# Reading a nanobody's grip on a GIY-YIG domain, mutation by mutation

How does a small protein hold a surface that is greasy, basic and acidic all at once? The site here has a helix rich in lysine and arginine, exposed aromatic rings close by, and a strand edge carrying acidic side chains. A binder needs oily surface for the rings, negative or polar groups for the basic helix, and nothing that repels the acidic strand.

The target is a bacterial GIY-YIG domain-containing protein, from a family best known for DNA-cutting enzymes. The binder is a nanobody, a single antibody domain that makes contact mainly through three loops, CDR1, CDR2 and CDR3. All structures here are modelled, and every reported effect on binding comes from a computed interface score, not from an experiment.

Target sequence: MFTVYVLKSLKNEKRYIGYTSKKLDIRLAEHNSGNSSWTRNNGPFQFVYQEEYQTKTEAIKREKFLKSGQGRKFLDQILKK

Starting nanobody sequence: QVQLQESGGGLVQAGGSLRLSCAGSGRIDSSFILAWFRQAPGKEREFVSSISWSGRTIVYRDSVKGRFTIARDNAANAVYLQMNSLKPEDTAVYYCAAQDFDREKTYWGQGTQVTVSS

Structure prediction before any mutation:
Amino acid sequence: MFTVYVLKSLKNEKRYIGYTSKKLDIRLAEHNSGNSSWTRNNGPFQFVYQEEYQTKTEAIKREKFLKSGQGRKFLDQILKK
Amino acid sequence: QVQLQESGGGLVQAGGSLRLSCAGSGRIDSSFILAWFRQAPGKEREFVSSISWSGRTIVYRDSVKGRFTIARDNAANAVYLQMNSLKPEDTAVYYCAAQDFDREKTYWGQGTQVTVSS
């Protein structure tokens, strides 16, 4: 089981899009631990969206789509009030 | 090429129900998300609901959550939207969309009018 997820920076509203086979609470904690310069500079994060897929290939393709212009429009729509 | 045709729209009193259907032709497979959008006059098209191929991921716009239910029938290349407890603010043209995330393309139907009178 793979989860494609979207995080939102509480500092600057930037979005992070990734996928994981881990539980999301564990993955969110990793992002909020500041292990990279990007997460240190842009954290902390909150979880705002997820999709579940049975295969890694599906998750990778979906992650790529969500990072595209069409994916950005889609996320803008579903994350509006 | 994917083609989509909506049906089931109409005029209904507030509090009533409608069921929208969307029939797809062409190849729709596991790389697709099926969705409903709507557009009221003078407004931008807005997201209503989506469902993944497996049905495991379902998303609703907050204002319709608990009132609308999306479902899909993969054998029939169809997606449905059951709309209960309809409100005048739900009045719009409803569009079916098929989002092919492998080819990075979105296909749109022509729309069906839903009108909710008070």
């Amino acid at each position: 089981m793979f989860t494609v997820y979207v995080l939102k920076s509480l500092k600057n509203e930037k979005r992070y899009i990734g996928y994981t086979s881990k539980k999301l609470d564990i993955r969110l904690a990793e992002h909020n631990s500041g292990n990279s310069s990007w997460t240190r500079n842009n954290g902390p994060f909150q979880f705002v969206y997820q999709e579940e897929y049975q295969t890694k290939t599906e998750a990778i393709k979906r992650e790529k789509f969500l990072k595209s212009g069409q994916g950005r429009k889609f996320l803008d729509q579903i994350l509006k009030k | 090429q994917v083609q989509l045709q909506e049906s089931g729209g109409g005029l209904v009193q507030a509090g009533g129900s409608l069921r929208l259907s969307c029939a797809g032709s062409g190849r729709i497979d596991s790389s697709f998300i099926l969705a409903w959008f709507r557009q009221a006059p003078g407004k931008e098209r807005e997201f209503v609901s989506s469902i993944s191929w497996s049905g495991r991921t379902i998303v609703y716009r907050d204002s319709v959550k608990g009132r609308f239910t999306i479902a899909r029938d993969n054998a029939a290349n169809a997606v449905y939207l059951q709309m209960n407890s309809l409100k005048p603010e739900d009045t719009a043209v409803y569009y079916c969309a098929a989002q092919d995330f492998d080819r990075e393309k979105t296909y749109w139907g022509q729309g069906t009018q839903v009108t909710v009178s008070s």

Residues are numbered sequentially along each chain. Each step changes the best design so far, which at first is the starting nanobody.

## Threonine 57 to aspartate

What happens when a small hydroxyl side chain becomes an acid? Binder Thr57, in CDR2, lies against target Glu51, and its side chain hydrogen-bonds to the backbone of target Glu52.

Result: predicted binding is reduced, and the starting design stays in place. The model settles on no reliable placement for Asp57, so its contacts can't be read. A likely reason is charge: the new acid sits beside two target glutamates.

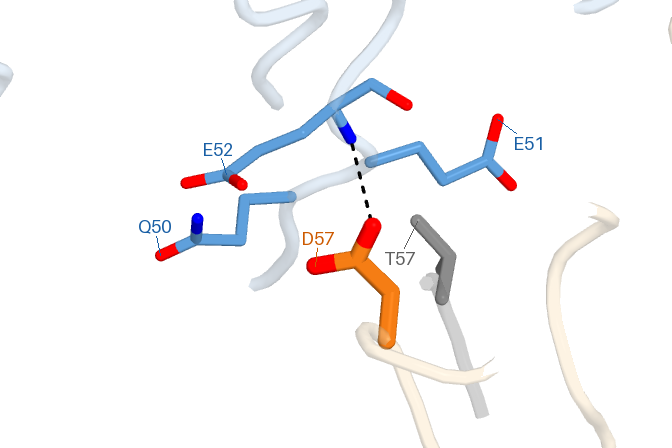
Binder threonine 57 to aspartate, near target Gln50, Glu51 and Glu52; the old side chain is gray, the new one orange and the target's residues blue. The close-ups each come from a single predicted structure, whose polar contacts are dashed; the text goes by what most predictions agree on, which may be fewer bonds.

## Arginine 56 to serine, with glutamine 99 to valine

Can two long polar side chains be trimmed together? Binder Arg56, in CDR2, only grazes target Met1 and Gln54. Binder Gln99, in CDR3, does more, with a hydrogen bond to target Arg62 and contact with Phe65 and Phe74.

Result: predicted binding is reduced, so neither mutation is kept. Neither new residue is placed with confidence. Valine can't hydrogen-bond through its side chain, which may cost the link to Arg62, but the two mutations are not separated.

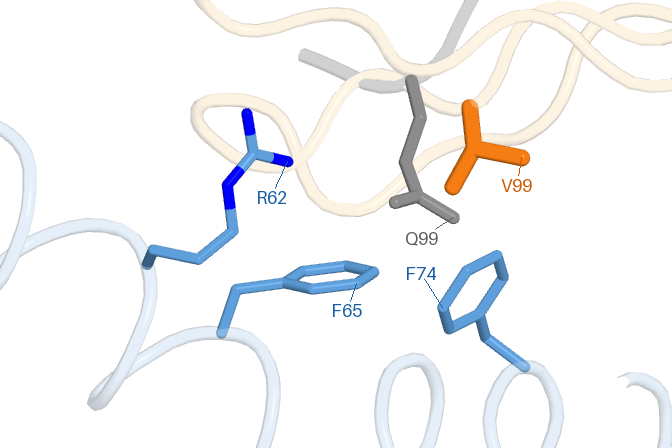
Binder glutamine 99 to valine, near target Arg62, Phe65 and Phe74.

## Isoleucine 33 to glycine

How much does one greasy CDR1 side chain matter? Binder Ile33 rests against target Arg62, and glycine removes the side chain altogether.

Result: predicted binding is reduced; the start is still the best design so far. The pose around Gly33 is uncertain. The probable cause is the loss of the surface that covered Arg62, perhaps along with extra looseness in the loop.

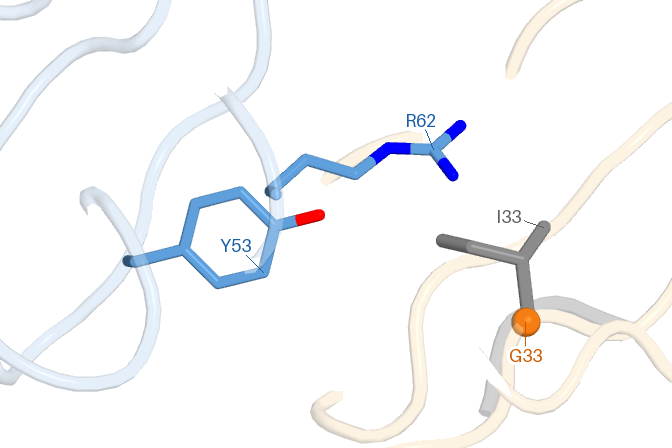
Binder isoleucine 33 to glycine, laid onto the earlier design's pose, near target Tyr53 and Arg62.

## Phenylalanine 101 to leucine

Will any oily side chain do in the middle of CDR3? Binder Phe101 touches target Tyr53, Lys61, Arg62 and Phe65. Leucine is also oily, but has no aromatic ring.

Result: predicted binding is reduced, and Phe101 remains. Leu101 has no dependable pose. The inference is that a flat ring suits this mix of aromatic and positively charged neighbors better than a smaller, branched chain does.

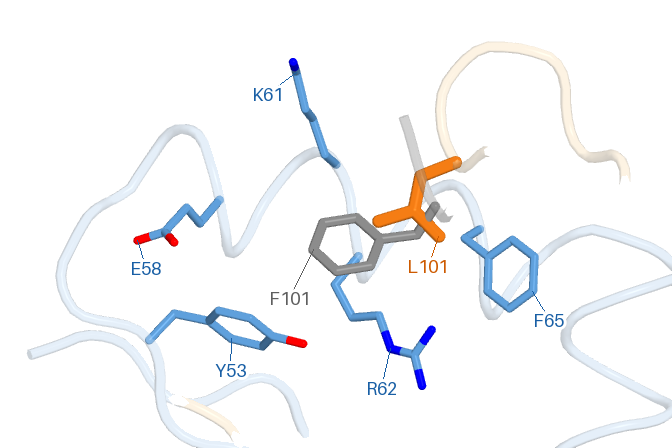
Binder phenylalanine 101 to leucine, near target Tyr53, Glu58, Lys61, Arg62 and Phe65.

## Glutamine 99 to glutamate

Gln99 already hydrogen-bonds to target Arg62 and touches Phe65 and Phe74. Does a full negative charge of nearly the same shape do better?

Result: predicted binding is essentially unchanged, and the mutation is not carried forward. Glu99 forms a salt bridge with Arg62 and keeps Phe65, but no longer reaches Phe74. Elsewhere, binder Arg56 pairs with target Glu52 and Thr57 touches Tyr49, while Thr57 loses its hydrogen bond to Glu52, Val59 leaves Tyr49 and Glu104 loses its salt bridge with Lys64. The gains and losses plausibly offset each other.

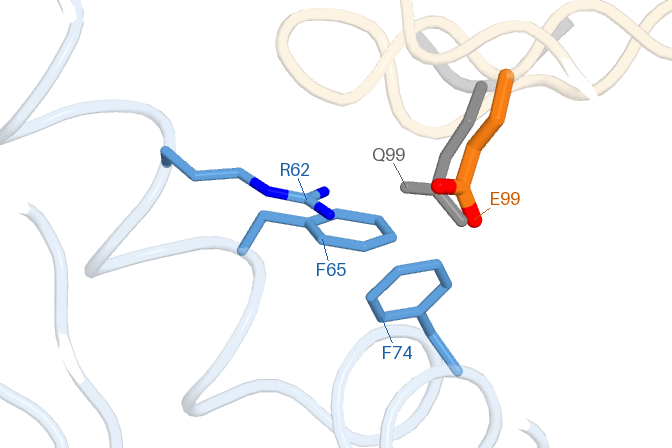
Binder glutamine 99 to glutamate, near target Arg62, Phe65 and Phe74.

## Phenylalanine 101 to aspartate, aspartate 102 to tryptophan, threonine 106 to glutamine

What if the acid and the aromatic ring trade places along CDR3? Phe101 covers target Tyr53, Lys61, Arg62 and Phe65; Asp102 forms a salt bridge with Lys61; Thr106 hydrogen-bonds to Gln70. All three binder residues change at once.

Result: predicted binding is reduced, and the starting design holds its place. None of the three new side chains is confidently placed. Putting a charged group where a ring met Tyr53 and Phe65 may be part of the problem, though the blame can't be divided among the mutations.

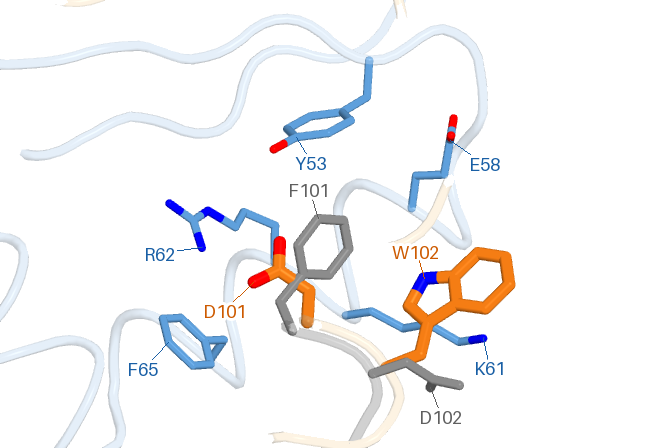
Binder phenylalanine 101 to aspartate and aspartate 102 to tryptophan, laid onto the earlier design's pose, near target Tyr53, Glu58, Lys61, Arg62 and Phe65.

## Glutamine 99 to lysine, with phenylalanine 101 to tryptophan

Does a larger ring at 101 work alongside a positive charge at 99? Gln99 hydrogen-bonds to target Arg62 and meets Phe65 and Phe74, while Phe101 spans Tyr53, Lys61, Arg62 and Phe65.

Result: predicted binding is reduced, and both binder residues revert. Neither new side chain has a trustworthy pose. Lys99 would bring a positive charge toward Arg62, a plausible source of repulsion, but this pairing can't show what the tryptophan does alone.

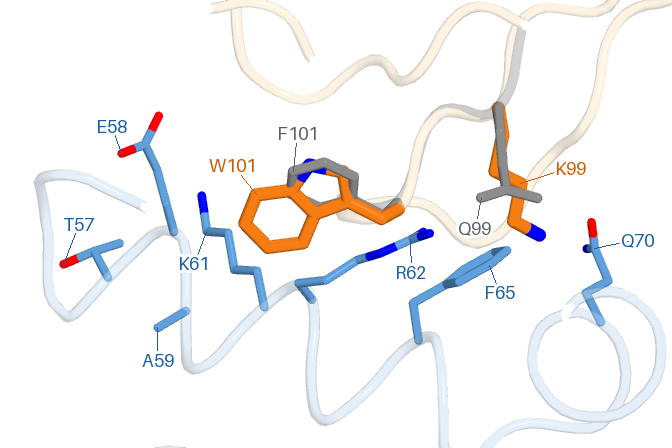
Binder phenylalanine 101 to tryptophan and glutamine 99 to lysine, laid onto the earlier design's pose, near target Glu58, Lys61, Arg62, Phe65 and Gln70.

## Serine 30 to glycine, with threonine 57 to serine

Can CDR1 and CDR2 both lose a little bulk? Ser30 makes only slight contact with target Glu58. Thr57 touches Glu51 and hydrogen-bonds to the backbone of Glu52; serine keeps the hydroxyl but drops a methyl group.

Result: predicted binding is about the same, so the start is retained. Ser57 repeats both of threonine's contacts, and Gly30 still brushes Glu58. Binder Phe37 gains contact with target Gln77, while Glu104 loses its salt bridge with Lys64. Keeping the hydroxyl probably explains why position 57 tolerates the change.

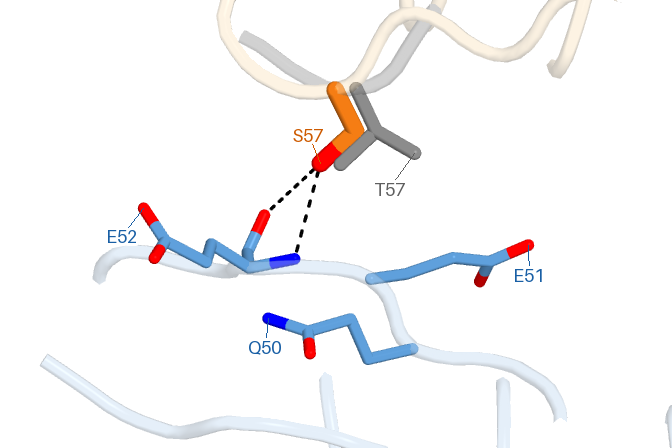
Binder threonine 57 to serine, near target Gln50, Glu51 and Glu52.

## Threonine 57 to leucine

And if position 57 becomes purely oily? Thr57 still supplies contact with target Glu51 and a side-chain hydrogen bond to the backbone of Glu52.

Result: predicted binding is reduced, and threonine stays. The model gives no firm position for Leu57. Leucine has no polar group to replace the hydrogen bond, and it is bulkier, so either difference could matter.

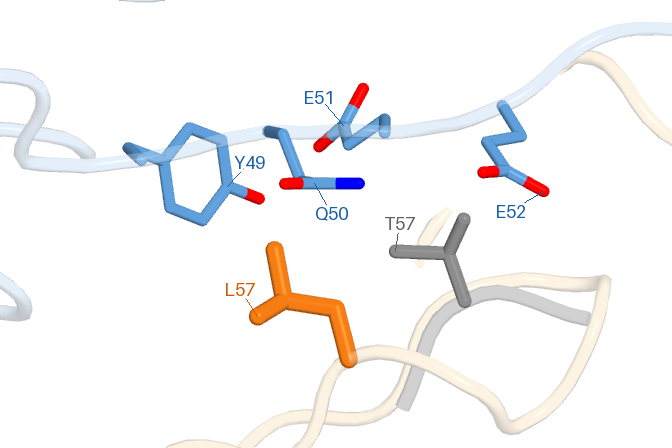
Binder threonine 57 to leucine, near target Tyr49, Gln50, Glu51 and Glu52.

## Aspartate 102 to tyrosine

Is the charge on Asp102 essential? This CDR3 residue lies against target Lys61 and forms a salt bridge with it. Tyrosine offers a ring instead.

Result: predicted binding is unchanged, near enough, and aspartate is kept. Tyr102 still lies against Lys61 without the salt bridge, and binder Phe37 gains contact with target Gln77. The broad ring may make up for the missing charge.

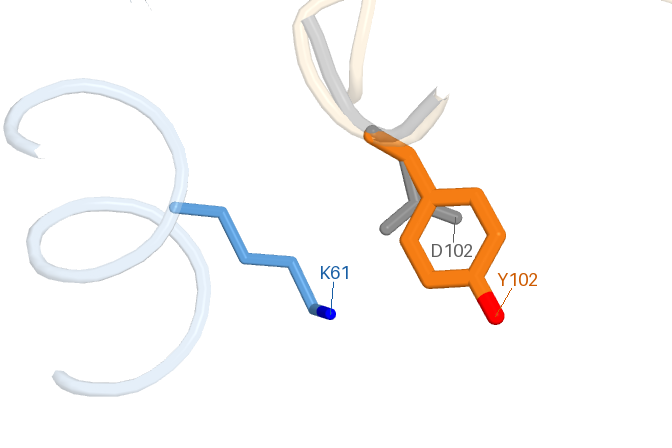
Binder aspartate 102 to tyrosine, near target Lys61.

## Isoleucine 33 to aspartate, with glutamine 99 to tryptophan

Can an acid in CDR1 and a large ring in CDR3 share target Arg62? Ile33 rests against that arginine; Gln99 hydrogen-bonds to it and also touches Phe65 and Phe74.

Result: predicted binding is reduced, and the starting residues return. Both new side chains are poorly defined in the model. An acid near Arg62 looks favorable on charge alone, so charge doesn't explain the loss; the bulk of Trp99 might, but the two aren't tested apart.

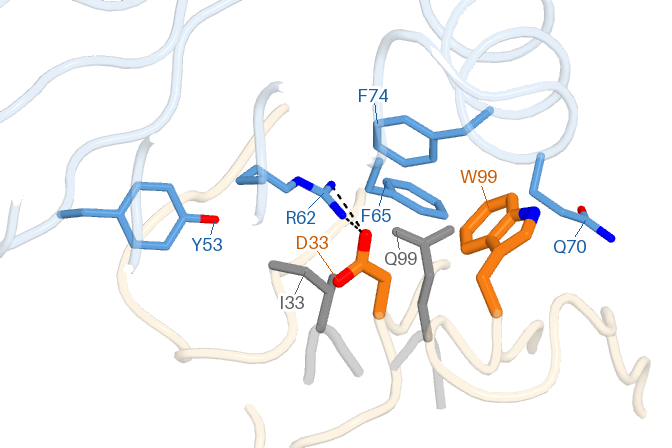
Binder glutamine 99 to tryptophan and isoleucine 33 to aspartate, near target Tyr53, Arg62, Phe65, Gln70 and Phe74.

## Isoleucine 33 to leucine

What does moving one branch of an oily side chain do? Ile33 lies against target Arg62, and leucine has the same atoms in a different arrangement.

Result: predicted binding is improved, and Leu33 joins the best design so far. Leu33 still lies against Arg62. Elsewhere, binder Glu44 gains a salt bridge with target Lys80, and Glu104 gains contact with Ser68 but loses Phe65 and its backbone hydrogen bond to Gln70. These mixed shifts don't clearly explain the gain.

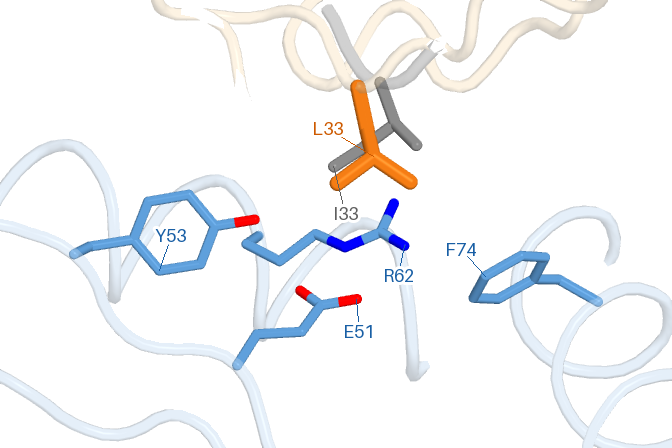
Binder isoleucine 33 to leucine, near target Glu51, Tyr53, Arg62 and Phe74.

## Phenylalanine 101 to leucine, with aspartate 102 to threonine

With Leu33 in place, can the center of CDR3 shrink? Phe101 covers target Tyr53, Lys61, Arg62 and Phe65, and Asp102 holds Lys61 through a salt bridge.

Result: predicted binding is strongly reduced, so the Leu33 design stands. Neither replacement has a reliable pose. The pair gives up both a ring and a negative charge beside basic residues, a reasonable but undivided explanation.

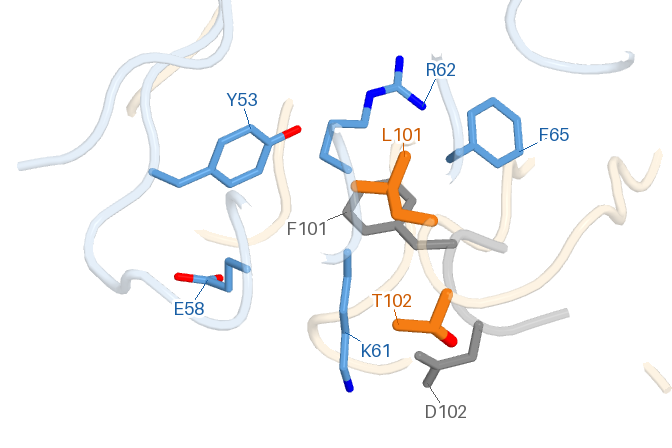
Binder phenylalanine 101 to leucine and aspartate 102 to threonine, laid onto the earlier design's pose, near target Tyr53, Glu58, Lys61, Arg62 and Phe65.

## Leucine 33 to glycine, glutamate 104 to phenylalanine, lysine 105 to glutamine

Could an oily residue at 104 replace an acid while its neighbors change too? Leu33 lies against target Arg62. Glu104 touches Lys64 and Ser68 and forms a salt bridge with Lys64. Lys105 has only faint contact with Phe65 and Gln70.

Result: predicted binding falls sharply, and all three mutations are dropped. No new side chain is placed with confidence. Gly33 removes the cover over Arg62, and Phe104 can't pair with Lys64's charge; either may contribute.

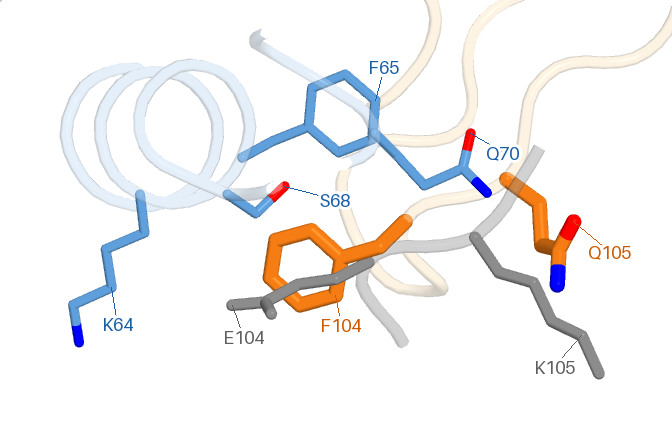
Binder glutamate 104 to phenylalanine and lysine 105 to glutamine, near target Lys64, Phe65, Ser68 and Gln70.

## Leucine 33 to threonine, with phenylalanine 101 to tryptophan

What if CDR1 becomes smaller and more polar while the CDR3 ring grows? Leu33 covers target Arg62; Phe101 meets Tyr53, Lys61, Arg62 and Phe65.

Result: predicted binding is improved, and both mutations are carried forward. Trp101 keeps all of phenylalanine's contacts and adds Glu58, while Thr33 has only light contact with Arg62. Binder Phe47 regains a backbone hydrogen bond to target Gln77. The wider ring's extra reach is a likely contributor, though threonine's share is unknown.

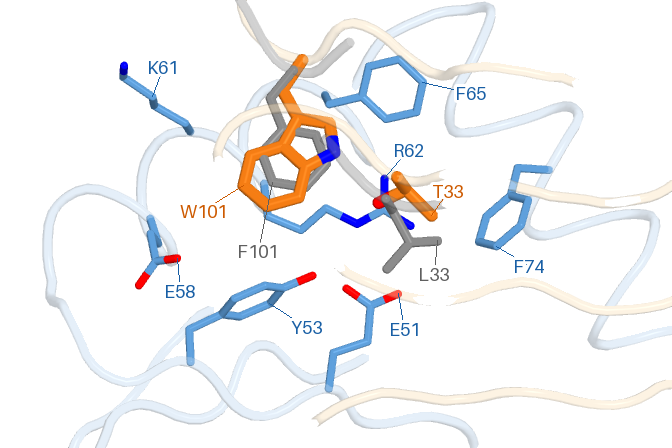
Binder phenylalanine 101 to tryptophan and leucine 33 to threonine, near target Tyr53, Glu58, Lys61, Arg62 and Phe65.

## Serine 31 to arginine, with aspartate 100 to glutamate

Does a long basic side chain suit CDR1? Ser31 hydrogen-bonds to target Lys61, and Asp100, in CDR3, just meets Phe65.

Result: predicted binding is strongly reduced, and the Thr33 and Trp101 design remains. Both new poses are unreliable. Arg31 would place a positive charge near Lys61, so repulsion is a fair inference, but the role of Glu100 isn't isolated.

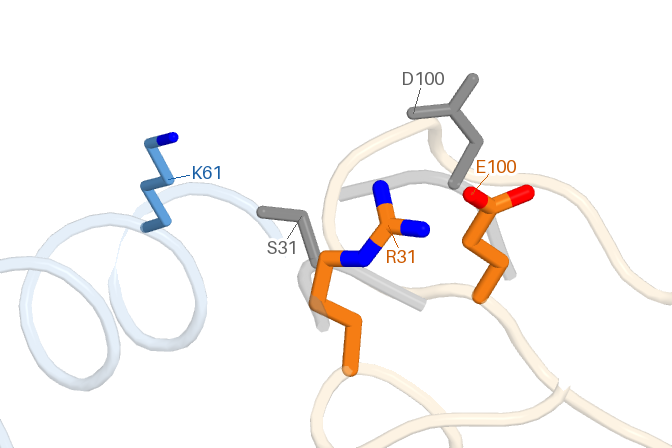
Binder serine 31 to arginine and aspartate 100 to glutamate, near target Lys61.

## Threonine 33 to aspartate, with aspartate 102 to serine

Can the negative charge move from CDR3 to CDR1? Thr33 lightly touches target Arg62, while Asp102 contacts Lys61 and forms a salt bridge with it.

Result: predicted binding is greatly reduced, and neither mutation is retained. Neither new side chain is securely placed. Ser102 can't keep the salt bridge and is too small to offer much surface in exchange, which may matter, though Asp33 changes at the same time.

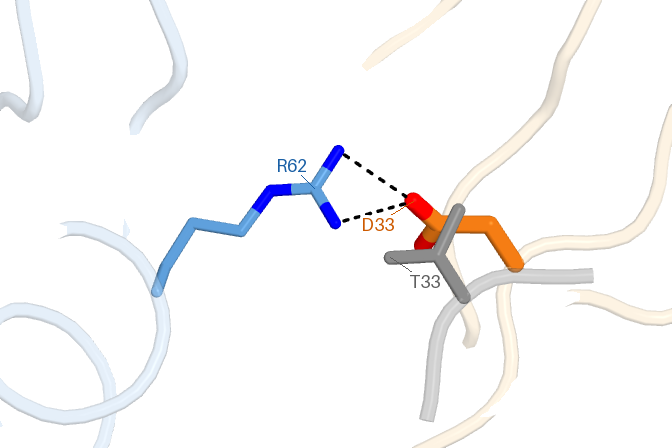
Binder threonine 33 to aspartate, near target Arg62.

## Phenylalanine 32 to tyrosine, arginine 56 to isoleucine, valine 59 to leucine

What do a new hydroxyl in CDR1 and two oily replacements in CDR2 do together? Phe32 has no steady contact with the target, Arg56 lies against Met1, and Val59 lies against Tyr49.

Result: predicted binding is improved, and all three mutations enter the best design so far. Ile56 still meets Met1, Leu59 still meets Tyr49, and Tyr32 still has no steady contact. Oily side chains suit these two neighbors, but the contacts are the same as before, so they don't show which mutation helps.

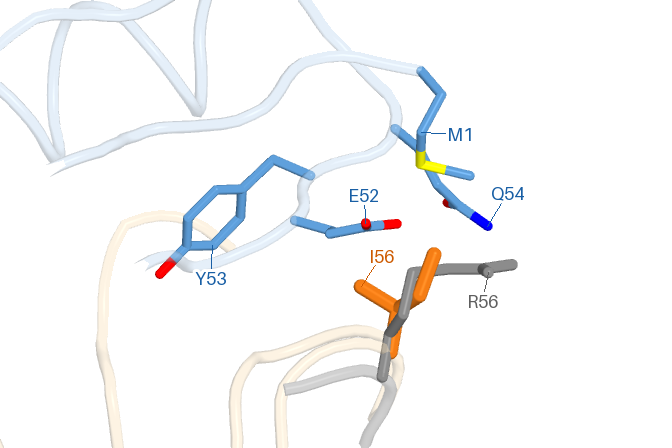
Binder arginine 56 to isoleucine, near target Met1, Glu52, Tyr53 and Gln54.

## The overall best design

This last design is the overall best, with predicted binding far better than the start's. It carries Tyr32, Thr33, Ile56, Leu59 and Trp101. In its modelled interface, Thr33 hydrogen-bonds to target Arg62.

Final nanobody sequence: QVQLQESGGGLVQAGGSLRLSCAGSGRIDSSYTLAWFRQAPGKEREFVSSISWSGITILYRDSVKGRFTIARDNAANAVYLQMNSLKPEDTAVYYCAAQDWDREKTYWGQGTQVTVSS

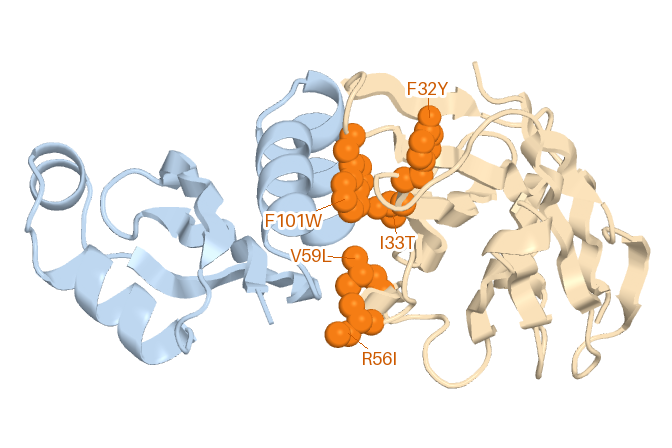
The whole final complex, with the target pale blue, the binder pale orange, and the side chains that differ from the start shown as orange spheres.

## What does this target want from a binder?

The predictions favor a broad aromatic ring at binder position 101, against target Tyr53, Lys61, Arg62 and Phe65. Leucine lowers the prediction on its own; tryptophan succeeds with Thr33 but not with Lys99.

At 57, they favor a small side chain with a hydroxyl, facing Glu51 and the backbone of Glu52. Aspartate and leucine both do worse. At 99, glutamine or glutamate suits Arg62; valine, lysine and tryptophan appear only in weaker combinations.

Position 102 works as aspartate against Lys61, and tyrosine is tolerated. Small replacements there fail only alongside other mutations, so their own cost is uncertain. Position 33 accepts leucine, and threonine beside Trp101, but glycine is best avoided, and aspartate fails in both combinations tried. Oily residues at 56 and 59 fit Met1 and Tyr49, though their separate value is untested.

In general, the predictions favor keeping added positive charge away from Lys61 and Arg62, and added negative charge away from Glu51 and Glu52.